# Fitting a minibinder to a helical face of an NAD-binding protein

The binder covered a largely helical, nonpolar surface of an NAD-binding protein from an Actinomycetes bacterium, with glycines and alanines lying among larger hydrophobic residues and a few charged ones. All structures and outcomes here came from comparing computed models, and none was measured.

Target sequence, possibly a single domain: MVHMGDLGSGLIAKLARNVVQYGSWLAAFEGQRIAEAAGIELSKLAAVIRASDAKIGGASTLMFRPTVAPMGPDDHEGLVGAMRAAAELAQKDLATALQTAAQLGLELPGALVTQKYCDSIFGVGEVL

Starting binder, 67 residues: GKEENEKLKQRLEEMIDEVEKTGTFNLKEFFEILDAVPKVDLSHENFQLLMKLIMLVMEAKEKEANQ

The binder's second helix lay along the target from H76 to A82. Its third helix reached from target D93 and K55, across a hydrophobic patch including L62, M83 and F122, to the loop residue F64. Every substitution below was made in the binder.

## 1. F31Y/Q48F

In the model, F31Y/Q48F moved binding neither up nor down, and the starting design stayed. Tyrosine lay against target H76 as phenylalanine had, and the new ring at 48 took over glutamine's contact with target I56. Binder E45 gained a salt bridge to target K55 and binder M58 reached target L79, without net benefit.

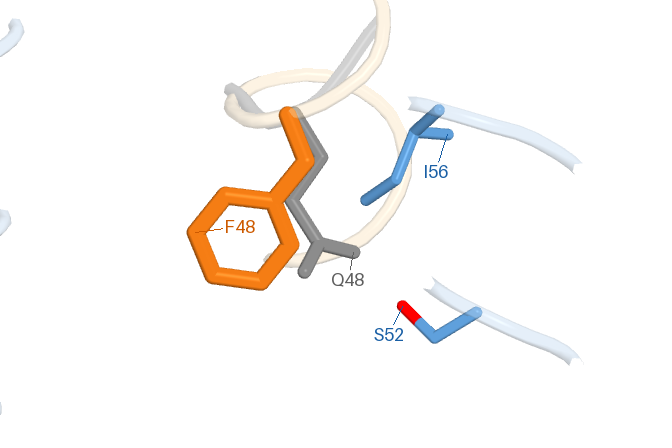
Q48F beside target S52 and I56, with the old side chain gray, the new one orange and target residues blue. Each close-up shows one of several predicted models, with close polar atoms joined by dashes; the discussion ignores those that don't recur across predictions.

## 2. M55S

When M55S was modeled, the complex was essentially unaffected, and the change was not kept. Serine still touched target T61 from the third helix, suggesting that methionine's long, greasy side chain added little there.

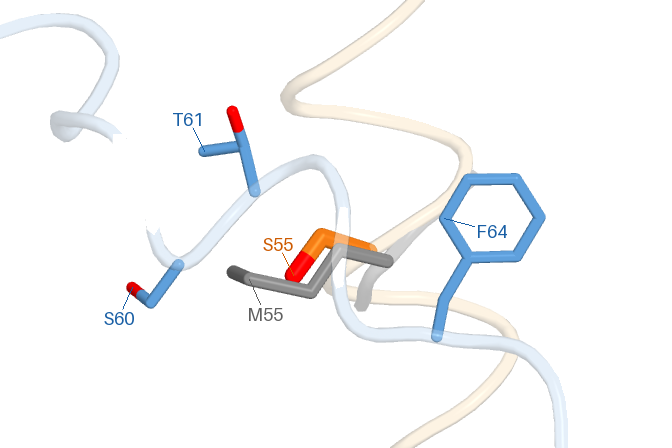
M55S with target S60, T61 and F64.

## 3. H44T/M58Y

Relative to the starting design, H44T/M58Y was predicted to bind better, and it became the best design so far. At one end of the third helix, threonine kept the hydrogen bond to target D93 while giving up histidine's packing against it. Farther along, tyrosine replaced methionine against target F64. Pairing two aromatic rings is plausibly favorable, but this variant could not apportion the credit.

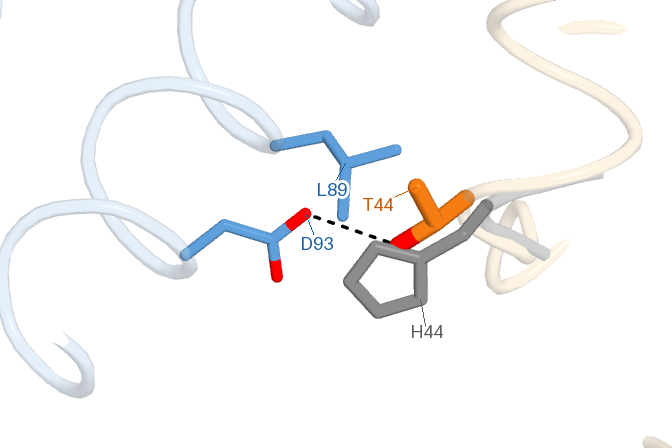
H44T with target L89 and D93.

## 4. Y58L

With Y58L, the target was expected to be held more weakly, so tyrosine stayed. Leucine still met target F64, and binder M51 now did too, but binder D41 lost its salt bridge to target K92 and binder F47 left target A90. Hydrophobicity alone seemed insufficient at 58, where a broad ring probably covers F64 better.

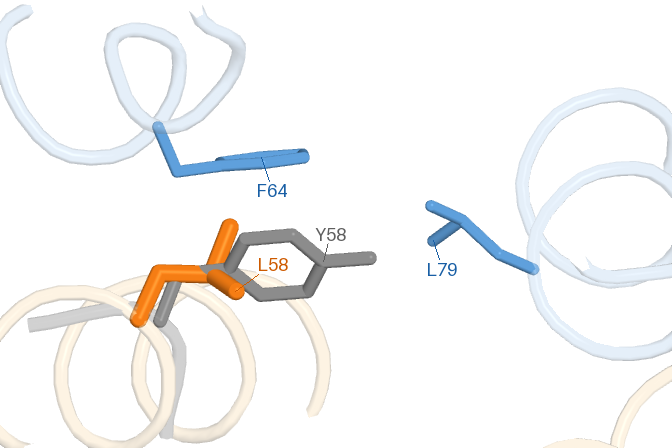
Y58L with target F64 and L79.

## 5. E13L

Computed binding after E13L stayed about level with the best design so far, and glutamate was retained. This first-helix residue had only grazed target K55, and leucine made no lasting contact. The salt bridge from binder D41 to target K92 also disappeared, so it was apparently dispensable.

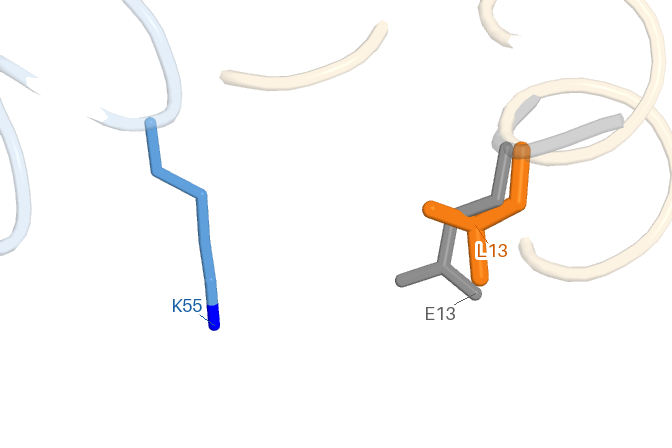
E13L near target K55.

## 6. F31Q/L34D

Modeling F31Q/L34D greatly destabilized the complex, and the pair was discarded. Binder F31 had rested on target H76, and binder L34 on target G78 and L79. The variant could not be placed reliably on the target, so its contacts were unknown. Burying aspartate against a nonpolar surface would be costly, though losing the ring at 31 may also have mattered.

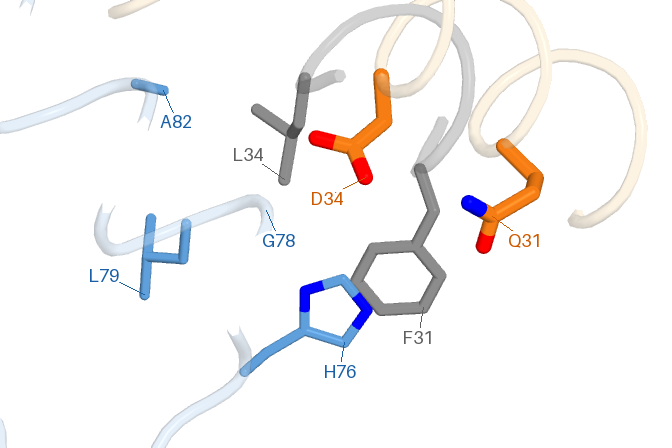
F31Q/L34D with target H76, G78, L79 and A82.

## 7. F31V/Y58K

Compared with the best design so far, F31V/Y58K was predicted to bind worse and was set aside. Valine scarcely reached target H76, lysine replaced the ring against target F64, and binder F47 lost target A90. Both substitutions removed an aromatic partner from a target ring, and either could have been responsible.

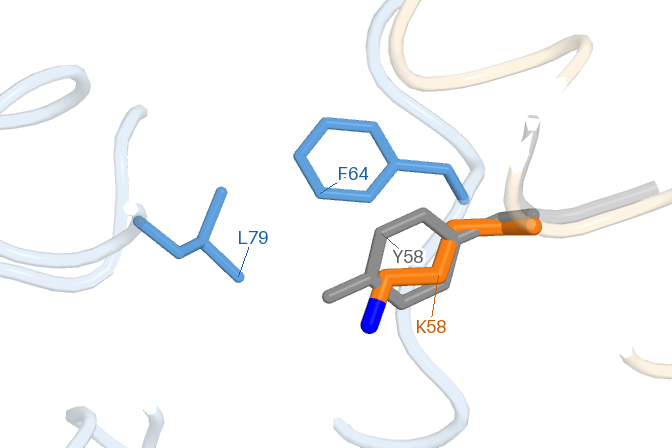
Y58K with target F64 and L79.

## 8. K52L

Had K52L been adopted, the predicted hold on the target would have been about equally tight; lysine stayed. Leucine preserved the packing on target I56 but could not make lysine's hydrogen bond to the backbone of target K55. That bond seemed worth little, or was offset by the more hydrophobic contact.

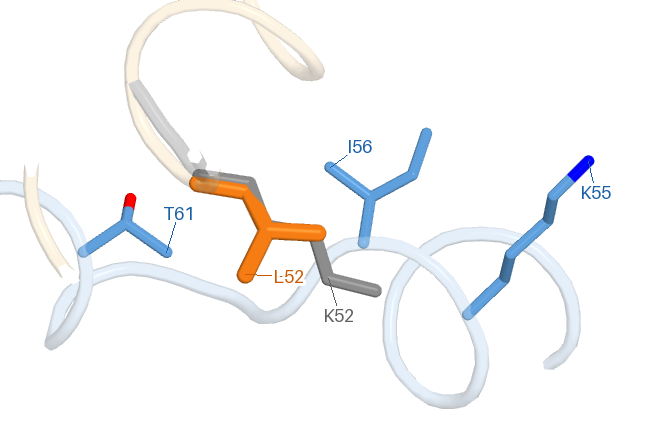
Binder K52L with target K55, I56 and T61.

## 9. F31Y/E64A

According to the model, F31Y/E64A moved binding upward, and both substitutions were carried forward. Tyrosine maintained the contact with target H76, while binder position 64 had no persistent target partner before or after. Alanine may have favored the third helix, but the contacts did not explain the gain, and F31Y had earlier belonged to a neutral pair.

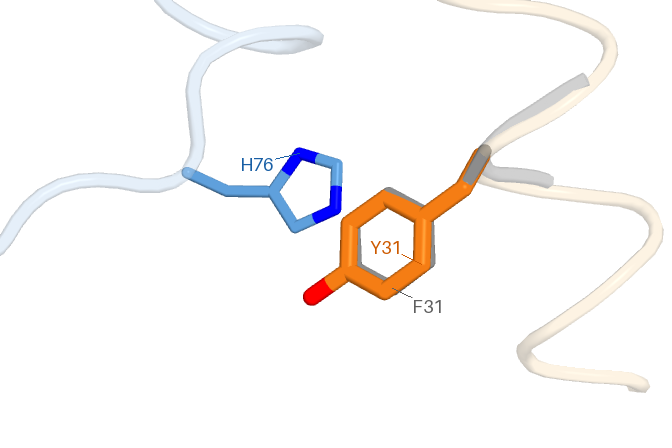
F31Y against target H76.

## 10. P38F

The modeled complex with P38F was strongly destabilized, so proline remained. It had sat lightly over target G81, A82 and A85. Phenylalanine pressed on G81, while binder L34 and V37 both lost target A82 and binder D41 lost its bridge to target K92. The ring probably propped the second helix away from this flat surface. Binder T44 recovered its hydrogen bond to target D93, absent in the best design so far, but this did not compensate.

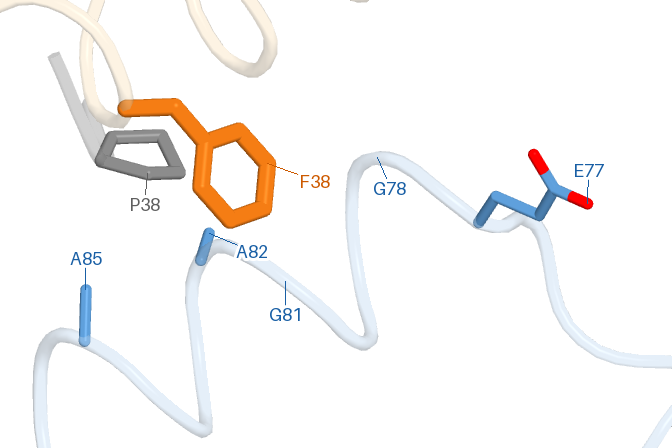
P38F with target E77, G78, G81, A82 and A85.

## 11. F47Y

Against the best design so far, F47Y was expected to bind worse and was dropped. The third-helix ring kept target A86, L89 and F122 but lost A90, although binder T44 again bonded to target D93. The added hydroxyl probably fitted poorly in this nonpolar hollow, needing both room and a polar partner.

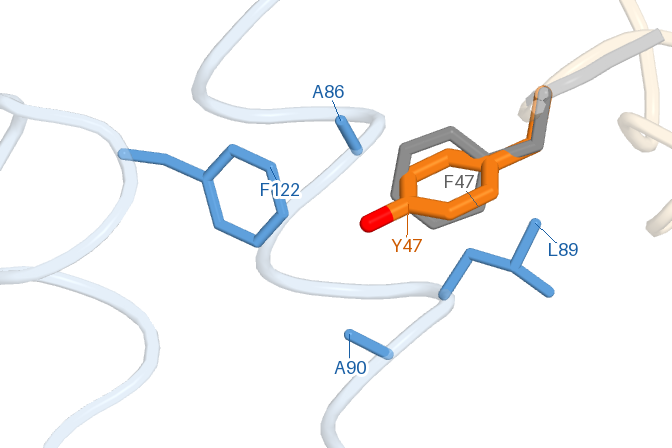
F47Y among target A86, L89, A90 and F122.

## 12. L12M/Q48F

With L12M/Q48F, the target was predicted to be held more tightly, making this the best design so far. Neither residue at first-helix position 12 made steady contact with the target, whereas phenylalanine at 48 offered target I56 a more hydrophobic partner than glutamine. Binder T44 regained its bond to target D93, and binder D41 lost target K92. Since Q48F had been in the neutral first variant, the gain may have depended on methionine or on the intervening changes.

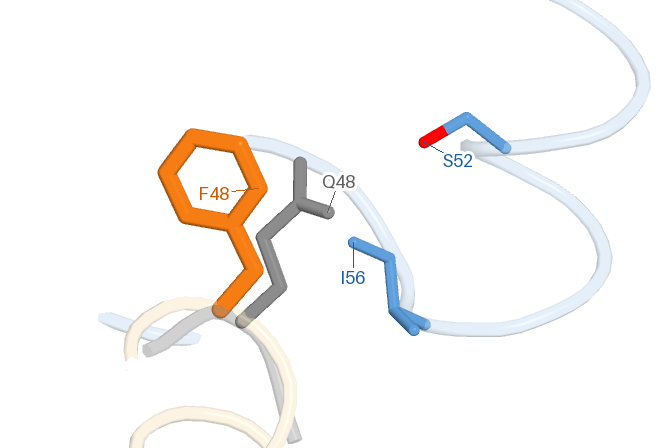
Q48F beside target S52 and I56.

## 13. F47L

Predicted binding rose after F47L, and leucine was carried forward. It kept target A86 and L89 but gave up A90 and F122, while binder E13 formed a salt bridge with target K55. A smaller side chain may have let the binder settle more comfortably, which would also fit the poorer result with tyrosine.

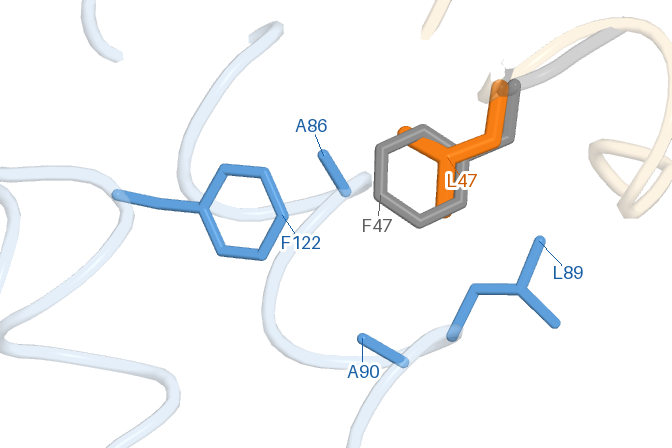
F47L among target A86, L89, A90 and F122.

## 14. L47W

When L47W was modeled, the complex was severely destabilized, and leucine stayed. Tryptophan spread beyond target A86 and L89 onto A82 and A85, but binder L42 lost target L89 and binder E45 lost its bridge to target K55. The indole probably overfilled the hollow and displaced neighboring contacts.

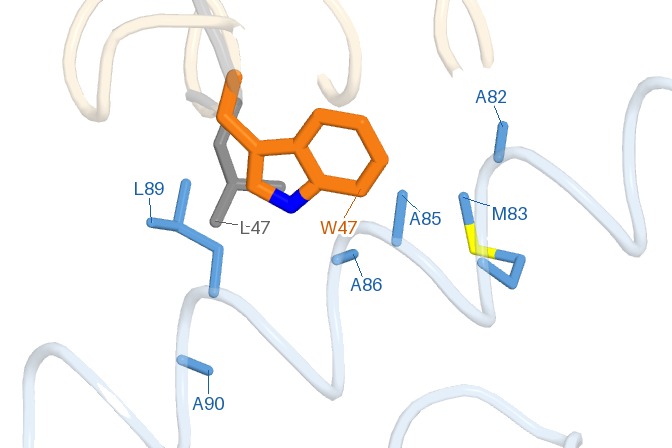
L47W with target A82, M83, A85, A86, L89 and A90.

## 15. L27E

L27E was expected to bind about as well as the best design so far and was not adopted. Neither leucine nor glutamate at this second-helix position engaged the target consistently, which likely explains why a new charge was tolerated.

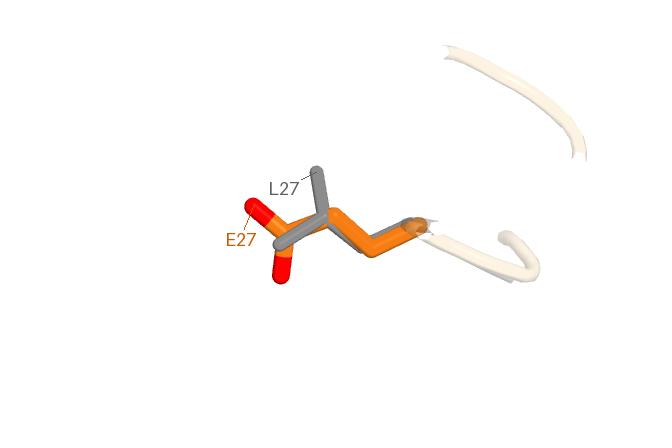
L27E, with no target residue close enough to be drawn.

## 16. Y31V/V37Y

Adopting Y31V/V37Y would have left the target far more weakly held, by prediction, so the pair was rejected. Valine at 31 again fell almost out of reach of target H76. Tyrosine at 37 extended from target A82 to A85, and binder I54 lost target L79. Added bulk over the alanines may have shifted the binder, though its effect could not be separated from the loss at 31.

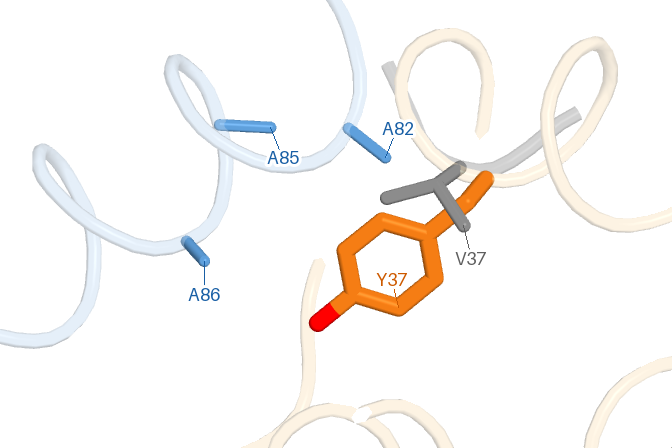
V37Y with target A82, A85 and A86.

## 17. L34K/M55L

Modeled binding fell sharply after L34K/M55L, and neither change was kept. Lysine still lay on target G78 and L79, leucine at 55 added target F64 to its contact with T61, and binder I54 lost target L79. A charge on that nonpolar patch was the likelier culprit, given the aspartate variant at 34 and the tolerance of serine at 55, but neither substitution was tested alone.

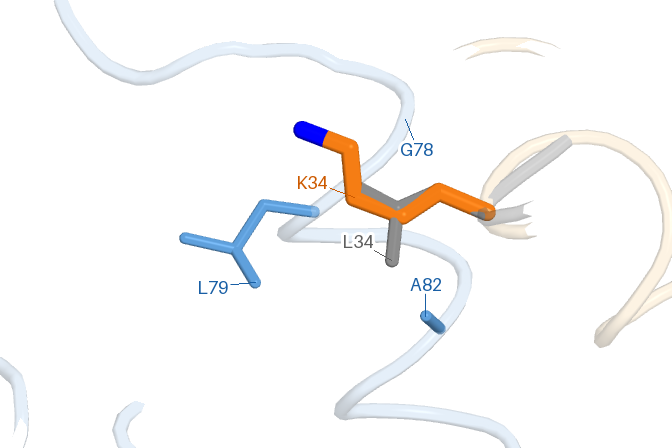
L34K with target G78, L79 and A82.

## 18. K9W/M55Q

The computed complex was little affected by K9W/M55Q, and the best design so far stood. Tryptophan in the first helix replaced a like-charge approach to target K55 with packing, but binder E45 lost its bridge to that lysine, perhaps cancelling any benefit. Glutamine at binder position 55 touched target T61, as methionine and serine had.

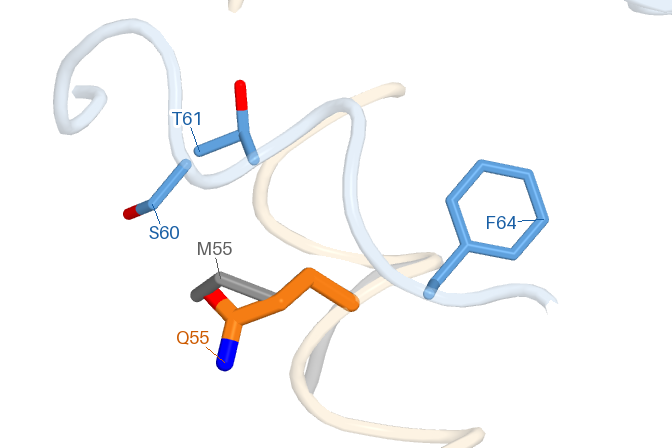
M55Q with target S60, T61 and F64.

## 19. F48I/M51W

Relative to the best design so far, F48I/M51W was predicted to bind much worse and was discarded. Isoleucine kept the contact with target I56. Tryptophan retained methionine's target partners T61, L62, M83 and F122 and added F64 and A86, while binder E45 lost its bridge to target K55. A rigid indole probably crowded a site suited to flexible methionine, although F48I may have contributed.

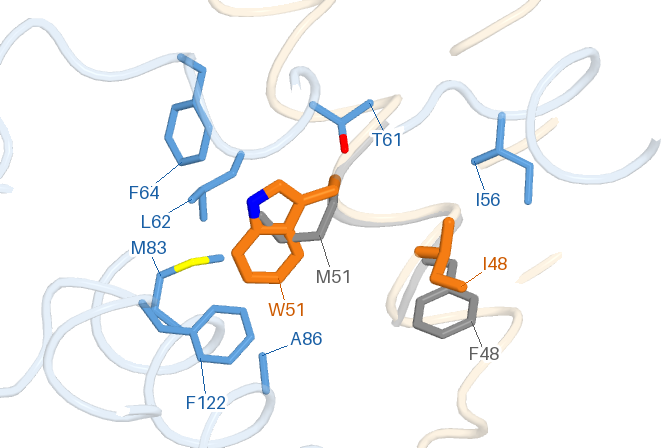
F48I/M51W with target I56, T61, L62, F64, M83, A86 and F122.

## The resulting design

The best design overall was variant 13, carrying L12M/F31Y/H44T/F47L/Q48F/M58Y/E64A. Its interface was modeled with confidence, and it was predicted to bind far better than the starting design.

Final sequence: GKEENEKLKQRMEEMIDEVEKTGTFNLKEFYEILDAVPKVDLSTENLFLLMKLIMLVYEAKEKAANQ

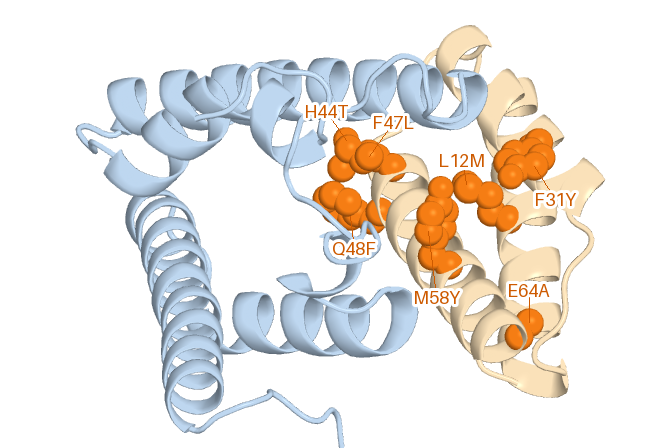
The final complex, with the target pale blue, the binder pale orange and side chains that differ from the start as orange spheres.

## What this target wants from a binder

The predictions favored modestly sized hydrophobic side chains in the middle of the interface. The clearest case was binder position 47, over target A86 and L89, where leucine beat phenylalanine and both tyrosine and tryptophan were detrimental. Proline at 38 suited the flat surface at target G81 much better than phenylalanine. Paired substitutions also argued, less directly, for keeping binder L34 on target G78 and L79, binder V37 on A82, and binder M51 against L62, M83 and F122.

Toward the edges, the models favored rings: tyrosine at binder position 58 against target F64, and phenylalanine or tyrosine at 31 against target H76. Binder F48 on target I56 and binder T44 bonding to target D93 each arrived in a beneficial pair, leaving their individual worth uncertain. Binder positions 13, 27, 52 and 55 tolerated quite different chemistry, and salt bridges were an unreliable guide.

Above all, the predictions argued against bulky rings at binder positions 37, 38, 47 and 51, a charge at 34, and loss of the rings at 31 and 58. Larger side chains often touched more of the target while their neighbors lost contact, so the fit of the whole interface appeared to matter more than the reach of any one residue.